Engineer: How does the starting nanobody sit on this SRPBCC domain-containing protein from Pseudomonadota?

Target: MANNNSFTITHEFHAPVESVFEAWTSTEQLKQWFAPGNFSVIFTKADIKAGGESHYCIASEHGLKVWYKLFYKDFIAPAKLSFTQVYSNENGGIEPHPMIKNFPVEIFTTVMLDEKEGKTTVNLTWEPMNANAEQVTCFIDETFELSQEWGGMFAQLEAFLANS

Starting nanobody: QVQLQESGGGLVQAGGSLRLSCAASGTIPIILISGWYRQAPGKERELVASINIDGSTNYADSVKGRFTISRDNAKNTVYLQMNSLKPEDTAVYYCAVVVLRPSAFGLEDLYWGQGTQVTVSS

Backbone model:
Amino acid sequence: MANNNSFTITHEFHAPVESVFEAWTSTEQLKQWFAPGNFSVIFTKADIKAGGESHYCIASEHGLKVWYKLFYKDFIAPAKLSFTQVYSNENGGIEPHPMIKNFPVEIFTTVMLDEKEGKTTVNLTWEPMNANAEQVTCFIDETFELSQEWGGMFAQLEAFLANS
Amino acid sequence: QVQLQESGGGLVQAGGSLRLSCAASGTIPIILISGWYRQAPGKERELVASINIDGSTNYADSVKGRFTISRDNAKNTVYLQMNSLKPEDTAVYYCAVVVLRPSAFGLEDLYWGQGTQVTVSS
Repeated sequence: MANNNSFTITHEFHAPVESVFEAWTSTEQLKQWFAPGNFSVIFTKADIKAGGESHYCIASEHGLKVWYKLFYKDFIAPAKLSFTQVYSNENGGIEPHPMIKNFPVEIFTTVMLDEKEGKTTVNLTWEPMNANAEQVTCFIDETFELSQEWGGMFAQLEAFLANS
Repeated sequence: QVQLQESGGGLVQAGGSLRLSCAASGTIPIILISGWYRQAPGKERELVASINIDGSTNYADSVKGRFTISRDNAKNTVYLQMNSLKPEDTAVYYCAVVVLRPSAFGLEDLYWGQGTQVTVSS
């Protein structure tokens, strides 16, 4: 059962839209910014195109790994990327969130990019999919933390783009 | 958030033993790693021993065979048993935990205790 409760965050990058889009769609660039703080991104599969699939983990230097699969939907360079995200295990099976009871397993992500005057605004939306009422409530309860996490990751992306 | 309280430091003769304790209190997130660090005057803080969430341990070469890290999850307490102490073990010992915030991406935070002095006299 789908709900219309979603999380949205917007950030302006001091970079042209093509550079920002590349940072979201290049495996080598994703490794530079697409994990919180001191986590690393480790791909076992990265087929970043419409209908493609990625399998990866976010790995802490202390041995924690959180596994994900992405199923890419829209791939409209340089303005839009969307994909379904699920939590997974190392072997590619779909699993519940490893730490948050009742967090939605399936999240639909939309990334919209719009350039004005050499700066790119990214609007990111997270929408729980196939989530029951408890899962939606859990998701809403996490939205403050989500804004902090995405804000931190966007700061990392801005730093990456500035050094490119 | 999580608060860390060290105890068990003090003055001891070379060859003696001390047991440090670090109790976690407050709102306790998932602890990925608990550890003991030390800092002697004029030196950088260094890892002494750590224990992972899965129970695996790591020790600095200088303390292997003399120090043992352990934990009691029911009490949210980690211990450092320090045997065969040497004057060069003199330092302020800090408890630290790396915690996982239960969040969509699994952010880590590092929390420190205030430290406890260990002094080993010759």

Analyst: It has no reliable placement. Every structure and verdict on binding here comes from computation, not from experiment. Numbering runs sequentially along each chain, without an antibody scheme.

Engineer: What happens with N52Y/L100I/S103K/A104E, in the binder's CDR2 and CDR3 loops?

Analyst: The old residues have no assignable contacts. The predicted effect is negative, so the start remains the reference, our best design so far. This candidate also lacks a dependable pose, leaving the decline unexplained.

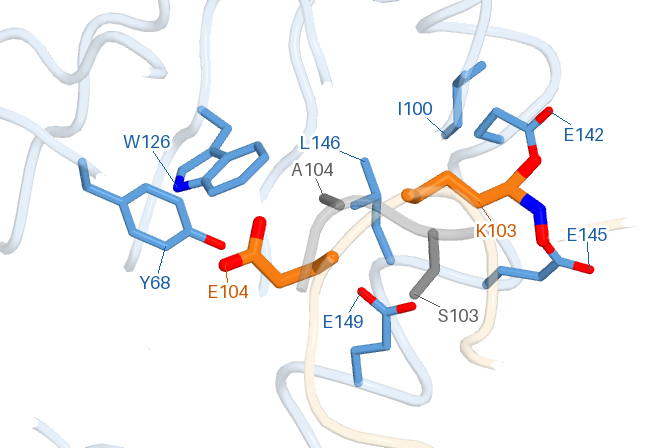
S103K/A104E near target Glu142, Glu145 and Glu149, with old side chains gray, new ones orange and target residues blue. The close-ups each come from a single predicted structure, whose polar contacts are dashed; the text counts only contacts that most of the models share.

Engineer: And P102R, in CDR3?

Analyst: The proline has no known partner, and the calculation is indifferent to replacing it. The nanobody remains unplaced, and the reference stands.

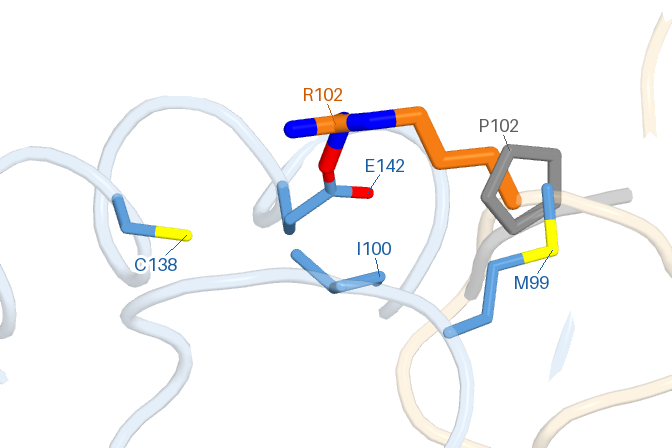
P102R beside target Met99, Ile100, Cys138 and Glu142.

Engineer: What about I33F/A104P, in CDR1 and CDR3?

Analyst: Neither old residue has defined contacts. The pair outperforms in silico and becomes the reference, now with a credible pose. Binder Phe33 rests on target His62. Binder Pro104 lies against target Phe103, Glu142 and Leu146, and its backbone hydrogen-bonds to target Tyr87 and His97. Proline may stiffen the loop in a fitting shape, but neither substitution can take sole credit.

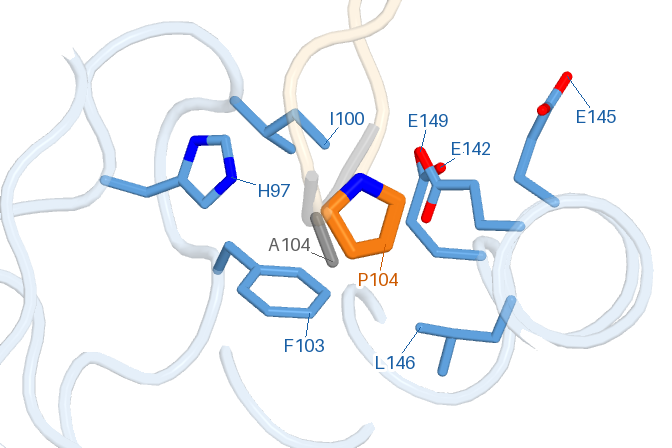
A104P among target His97, Phe103, Glu142 and Leu146.

Engineer: F33I/P104W changes those same two contact residues. How does it fare?

Analyst: It is strongly disfavored by the calculation and is dropped. The pose dissolves. Tryptophan may be too bulky for the proline's niche, although the ring facing target His62 disappears too.

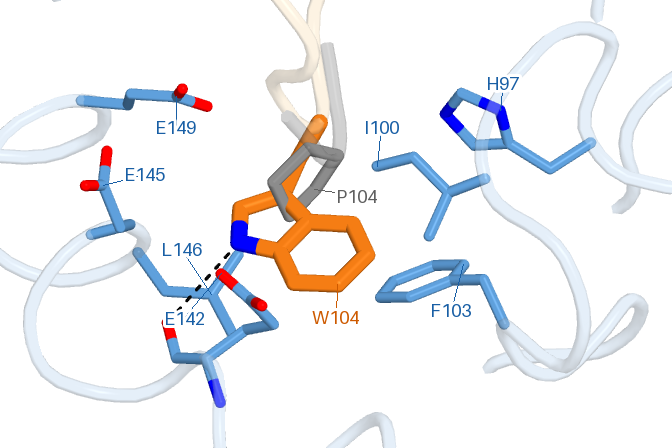
P104W among target His97, Phe103, Glu142 and Leu146.

Engineer: What does S103T do?

Analyst: Binder Ser103 touches target Glu145 and hydrogen-bonds to Glu149 and, through its backbone, His97. The predicted effect is neutral, so serine stays. Threonine keeps both bonds, and its hydroxyl probably does the same job.

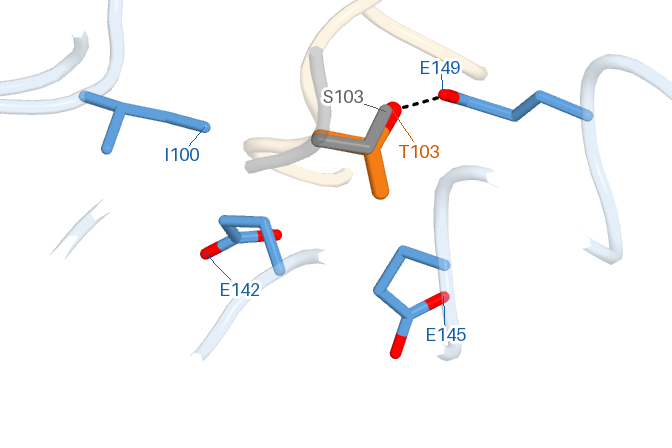
S103T near target Glu145 and Glu149.

Engineer: And N52H?

Analyst: Binder Asn52 only grazes target His62. The candidate comes out about level and is not adopted. Histidine brushes target Glu61 and His62, apparently too lightly to matter.

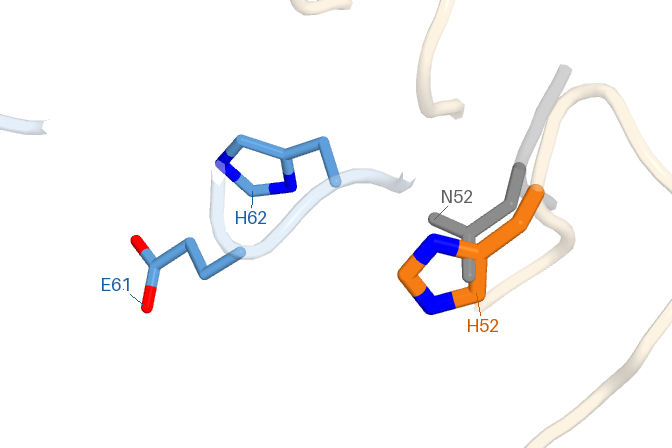
N52H beside target Glu61 and His62.

Engineer: How about S103T/F105S/L107D/E108V?

Analyst: Besides the serine, this replaces binder Phe105, which nestles among target Pro36, Trp126, Glu149, Trp150 and Met153. Binder Leu107 touches target Glu149, while binder Glu108 meets target Phe39 and hydrogen-bonds to Ser60. The candidate underperforms badly in silico and is discarded. No trustworthy pose remains. Losing a ring from a largely hydrophobic pocket is a plausible cause, as is putting aspartate near a glutamate.

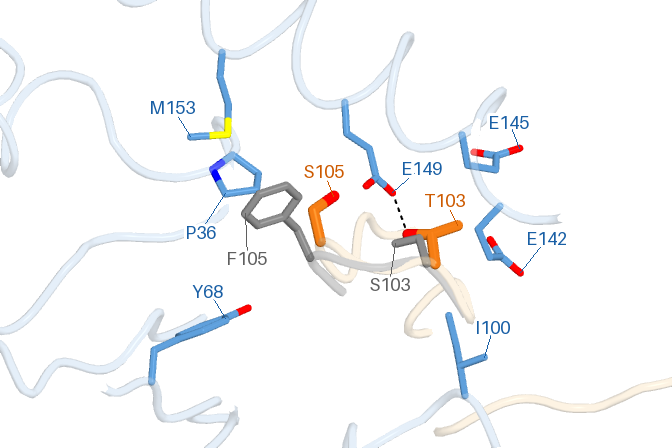
S103T/F105S near target Pro36, Tyr68, Glu149 and Met153.

Engineer: What of N52S/S103N?

Analyst: The old asparagine skims target His62, and the old serine bonds to target Glu149. The predicted effect is negative, and the reference holds. Binder Ser52 finds no lasting partner, and Asn103 lacks the Glu149 bond. Backbone bonds from binder Pro104 and Phe105 move from target His97 and Glu149 to Tyr68, suggesting that the lost hydroxyl helps position the loop.

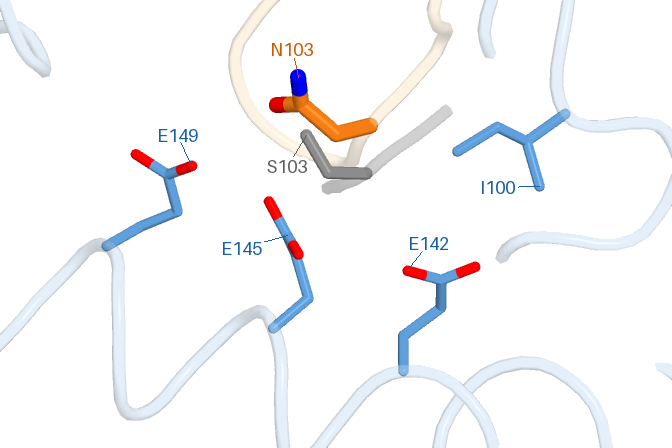
S103N near target Glu142, Glu145 and Glu149.

Engineer: And L100M/E108Q?

Analyst: Binder Leu100 leans on target Leu64 and Met99, and binder Glu108 engages target Phe39 and Ser60. The pair is disfavored by the calculation and left behind. Both new residues keep those partners, and binder Ile30 even reaches target Met99, so the contacts don't explain the loss.

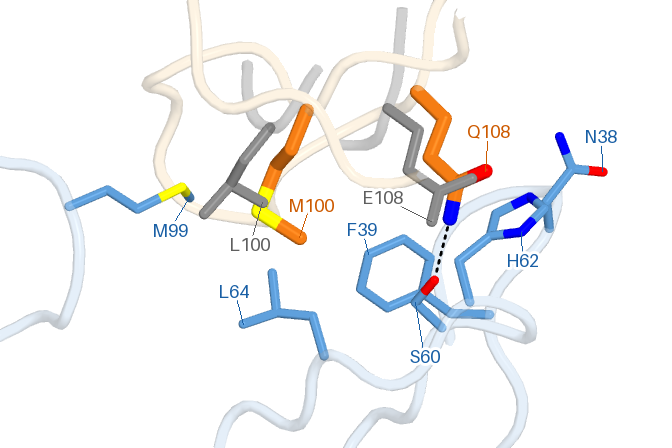
L100M/E108Q with target Phe39, Ser60, Leu64 and Met99.

Engineer: What comes of N52S/V98Y/S103L/L107Y?

Analyst: Binder Asn52 and Val98 face target His62, while binder Ser103 and Leu107 meet target Glu149. The predicted effect is sharply negative, so nothing carries forward. The nanobody can no longer be placed with confidence. Three larger side chains may crowd the interface, and leucine cannot replace the serine's side-chain hydrogen bond.

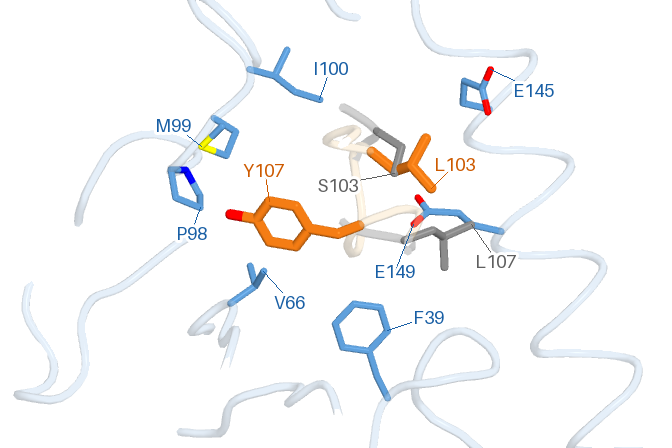
S103L/L107Y near target Phe39, Met99, Glu145 and Glu149.

Engineer: And F33V/S103E/P104A/L107V?

Analyst: These binder residues touch target His62 and the patch around His97, Leu146 and Glu149. The candidate is heavily disfavored by the calculation and set aside. Its pose is uncertain. The new glutamate may be repelled by target Glu145 and Glu149, and alanine may loosen the loop, but the effects cannot be separated.

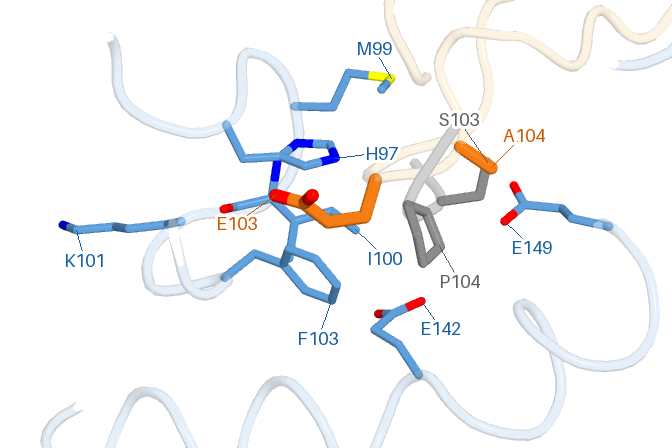
S103E/P104A, overlaid on the reference pose, near target His97, Phe103, Glu142 and Glu149.

Engineer: How does N52H/V98I/S103T/G106P compare?

Analyst: Binder Asn52 and Val98 sit by target His62, and the serine bonds to target Glu149. Binder Gly106 makes only glancing contact with target Phe39, Met99 and Glu149. The combination is favored by the calculation and becomes the reference.

Binder Pro106 now presses against target Pro36, Phe39, Ile58 and Val66. Binder His52 hydrogen-bonds to target His62, which Ile98 hardly reaches. Binder Thr103 keeps the Glu149 bond, while Pro104 loses its bond to target Tyr87. Since N52H and S103T are each neutral alone, proline covering a hydrophobic patch is an attractive explanation, though no candidate isolates it.

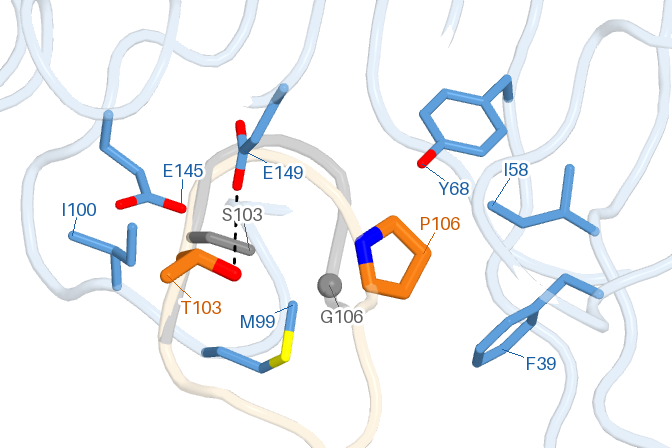
S103T/G106P with target Phe39, Ile58, Glu145 and Glu149.

Engineer: What about F33R/F105W/L107S/E108Q?

Analyst: In the binder, Phe33 touches target His62, Phe105 occupies its pocket, Leu107 meets target Pro36 and Glu149, and Glu108 meets target Phe39 and Ser60. The prediction is essentially unchanged, and so is the reference. Arginine still lies on His62, and tryptophan additionally reaches target Ile58 and Tyr68. Serine gives up the leucine's contacts, and glutamine loses the Ser60 bond while touching target Asn38. Gains and losses may cancel.

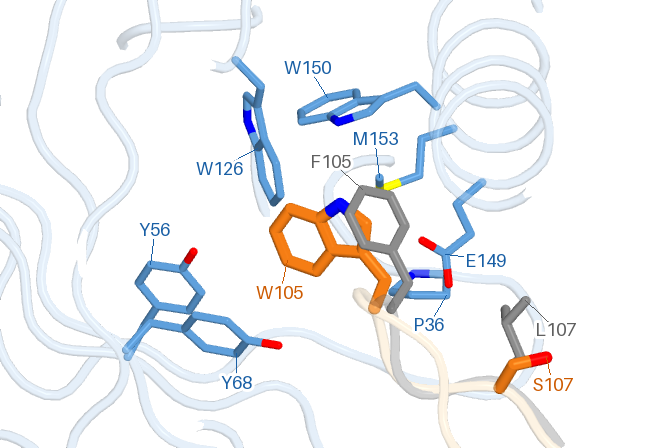
F105W/L107S with target Pro36, Tyr68, Trp126, Trp150 and Met153.

Engineer: What does I53Y do in CDR2?

Analyst: Binder Ile53 rests on target Gly63 and Leu64. The predicted effect is strongly positive, making this the reference. Tyrosine keeps those contacts and adds target His62, and binder Tyr53 and Asp54 both form backbone-to-backbone hydrogen bonds with that histidine. Binder Leu100 gains target Phe39, though Glu108 loses its bond to target Ser60. The ring probably seats CDR2 where the backbones can pair.

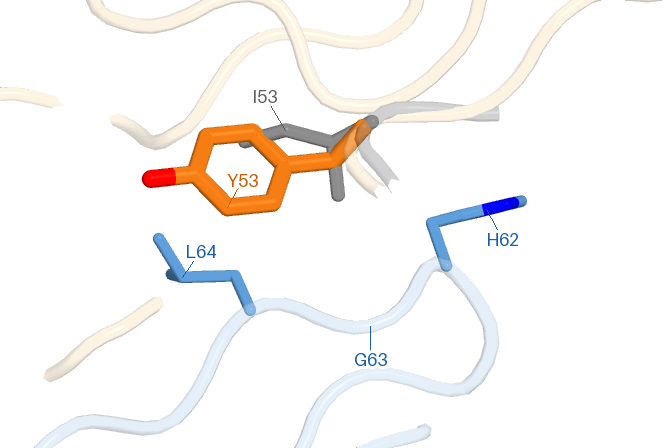
I53Y beside target His62, Gly63 and Leu64.

Engineer: And L32W, in CDR1?

Analyst: Binder Leu32 lies against target His62 and Leu64. The candidate underperforms in silico by a wide margin, so leucine stays. Tryptophan adds target Gly63 and a hydrogen bond to the His62 backbone, but binder Phe33 and His52 both lose their hold on that histidine. The large ring seems to displace its neighbors, and contacts regained in CDR3 apparently do not compensate.

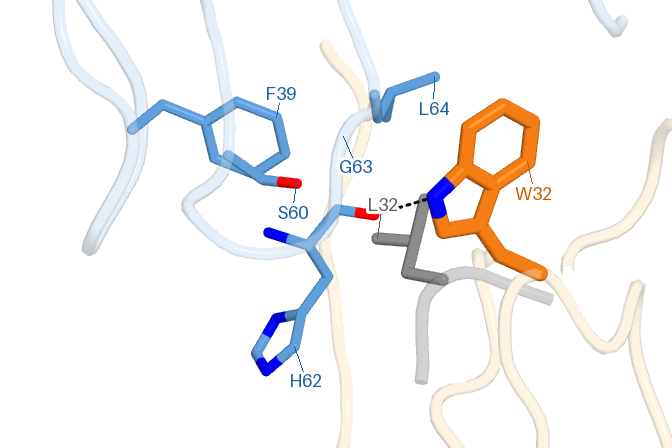
L32W near target His62, Gly63 and Leu64.

Engineer: Which design is best overall?

Analyst: The one carrying I33F/N52H/I53Y/V98I/S103T/A104P/G106P. It far outperforms the start in silico and has a confidently modelled interface.

Its sequence: QVQLQESGGGLVQAGGSLRLSCAASGTIPIILFSGWYRQAPGKERELVASIHYDGSTNYADSVKGRFTISRDNAKNTVYLQMNSLKPEDTAVYYCAVIVLRPTPFPLEDLYWGQGTQVTVSS

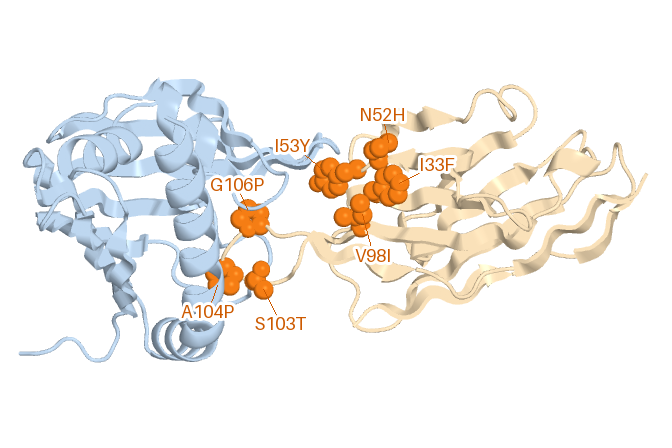
The whole final complex, with the target pale blue, the binder pale orange and side chains that differ from the start as orange spheres.

Engineer: So what does this target want from a binder?

Analyst: The predictions favor two contact regions. In CDR3, they favor serine or threonine at 103 to bond with target Glu149, and prolines at 104 and 106 against largely nonpolar surfaces, although each proline arrives with other substitutions. Between them belongs an aromatic ring at 105, facing target Trp126, Trp150 and Met153. Binder Leu100, Leu107 and Glu108 supply the surrounding contacts.

Around target His62, Gly63 and Leu64, they favor binder Tyr53, the clearest single gain, supported by Leu32, Phe33, His52 and the Asp54 backbone. Arginine at 33 is tolerated in one combination.

They disfavor tryptophan at binder position 32. With less certainty about the individual causes, they also disfavor candidates that remove the hydroxyl at 103, the proline at 104 or the aromatic ring at 105.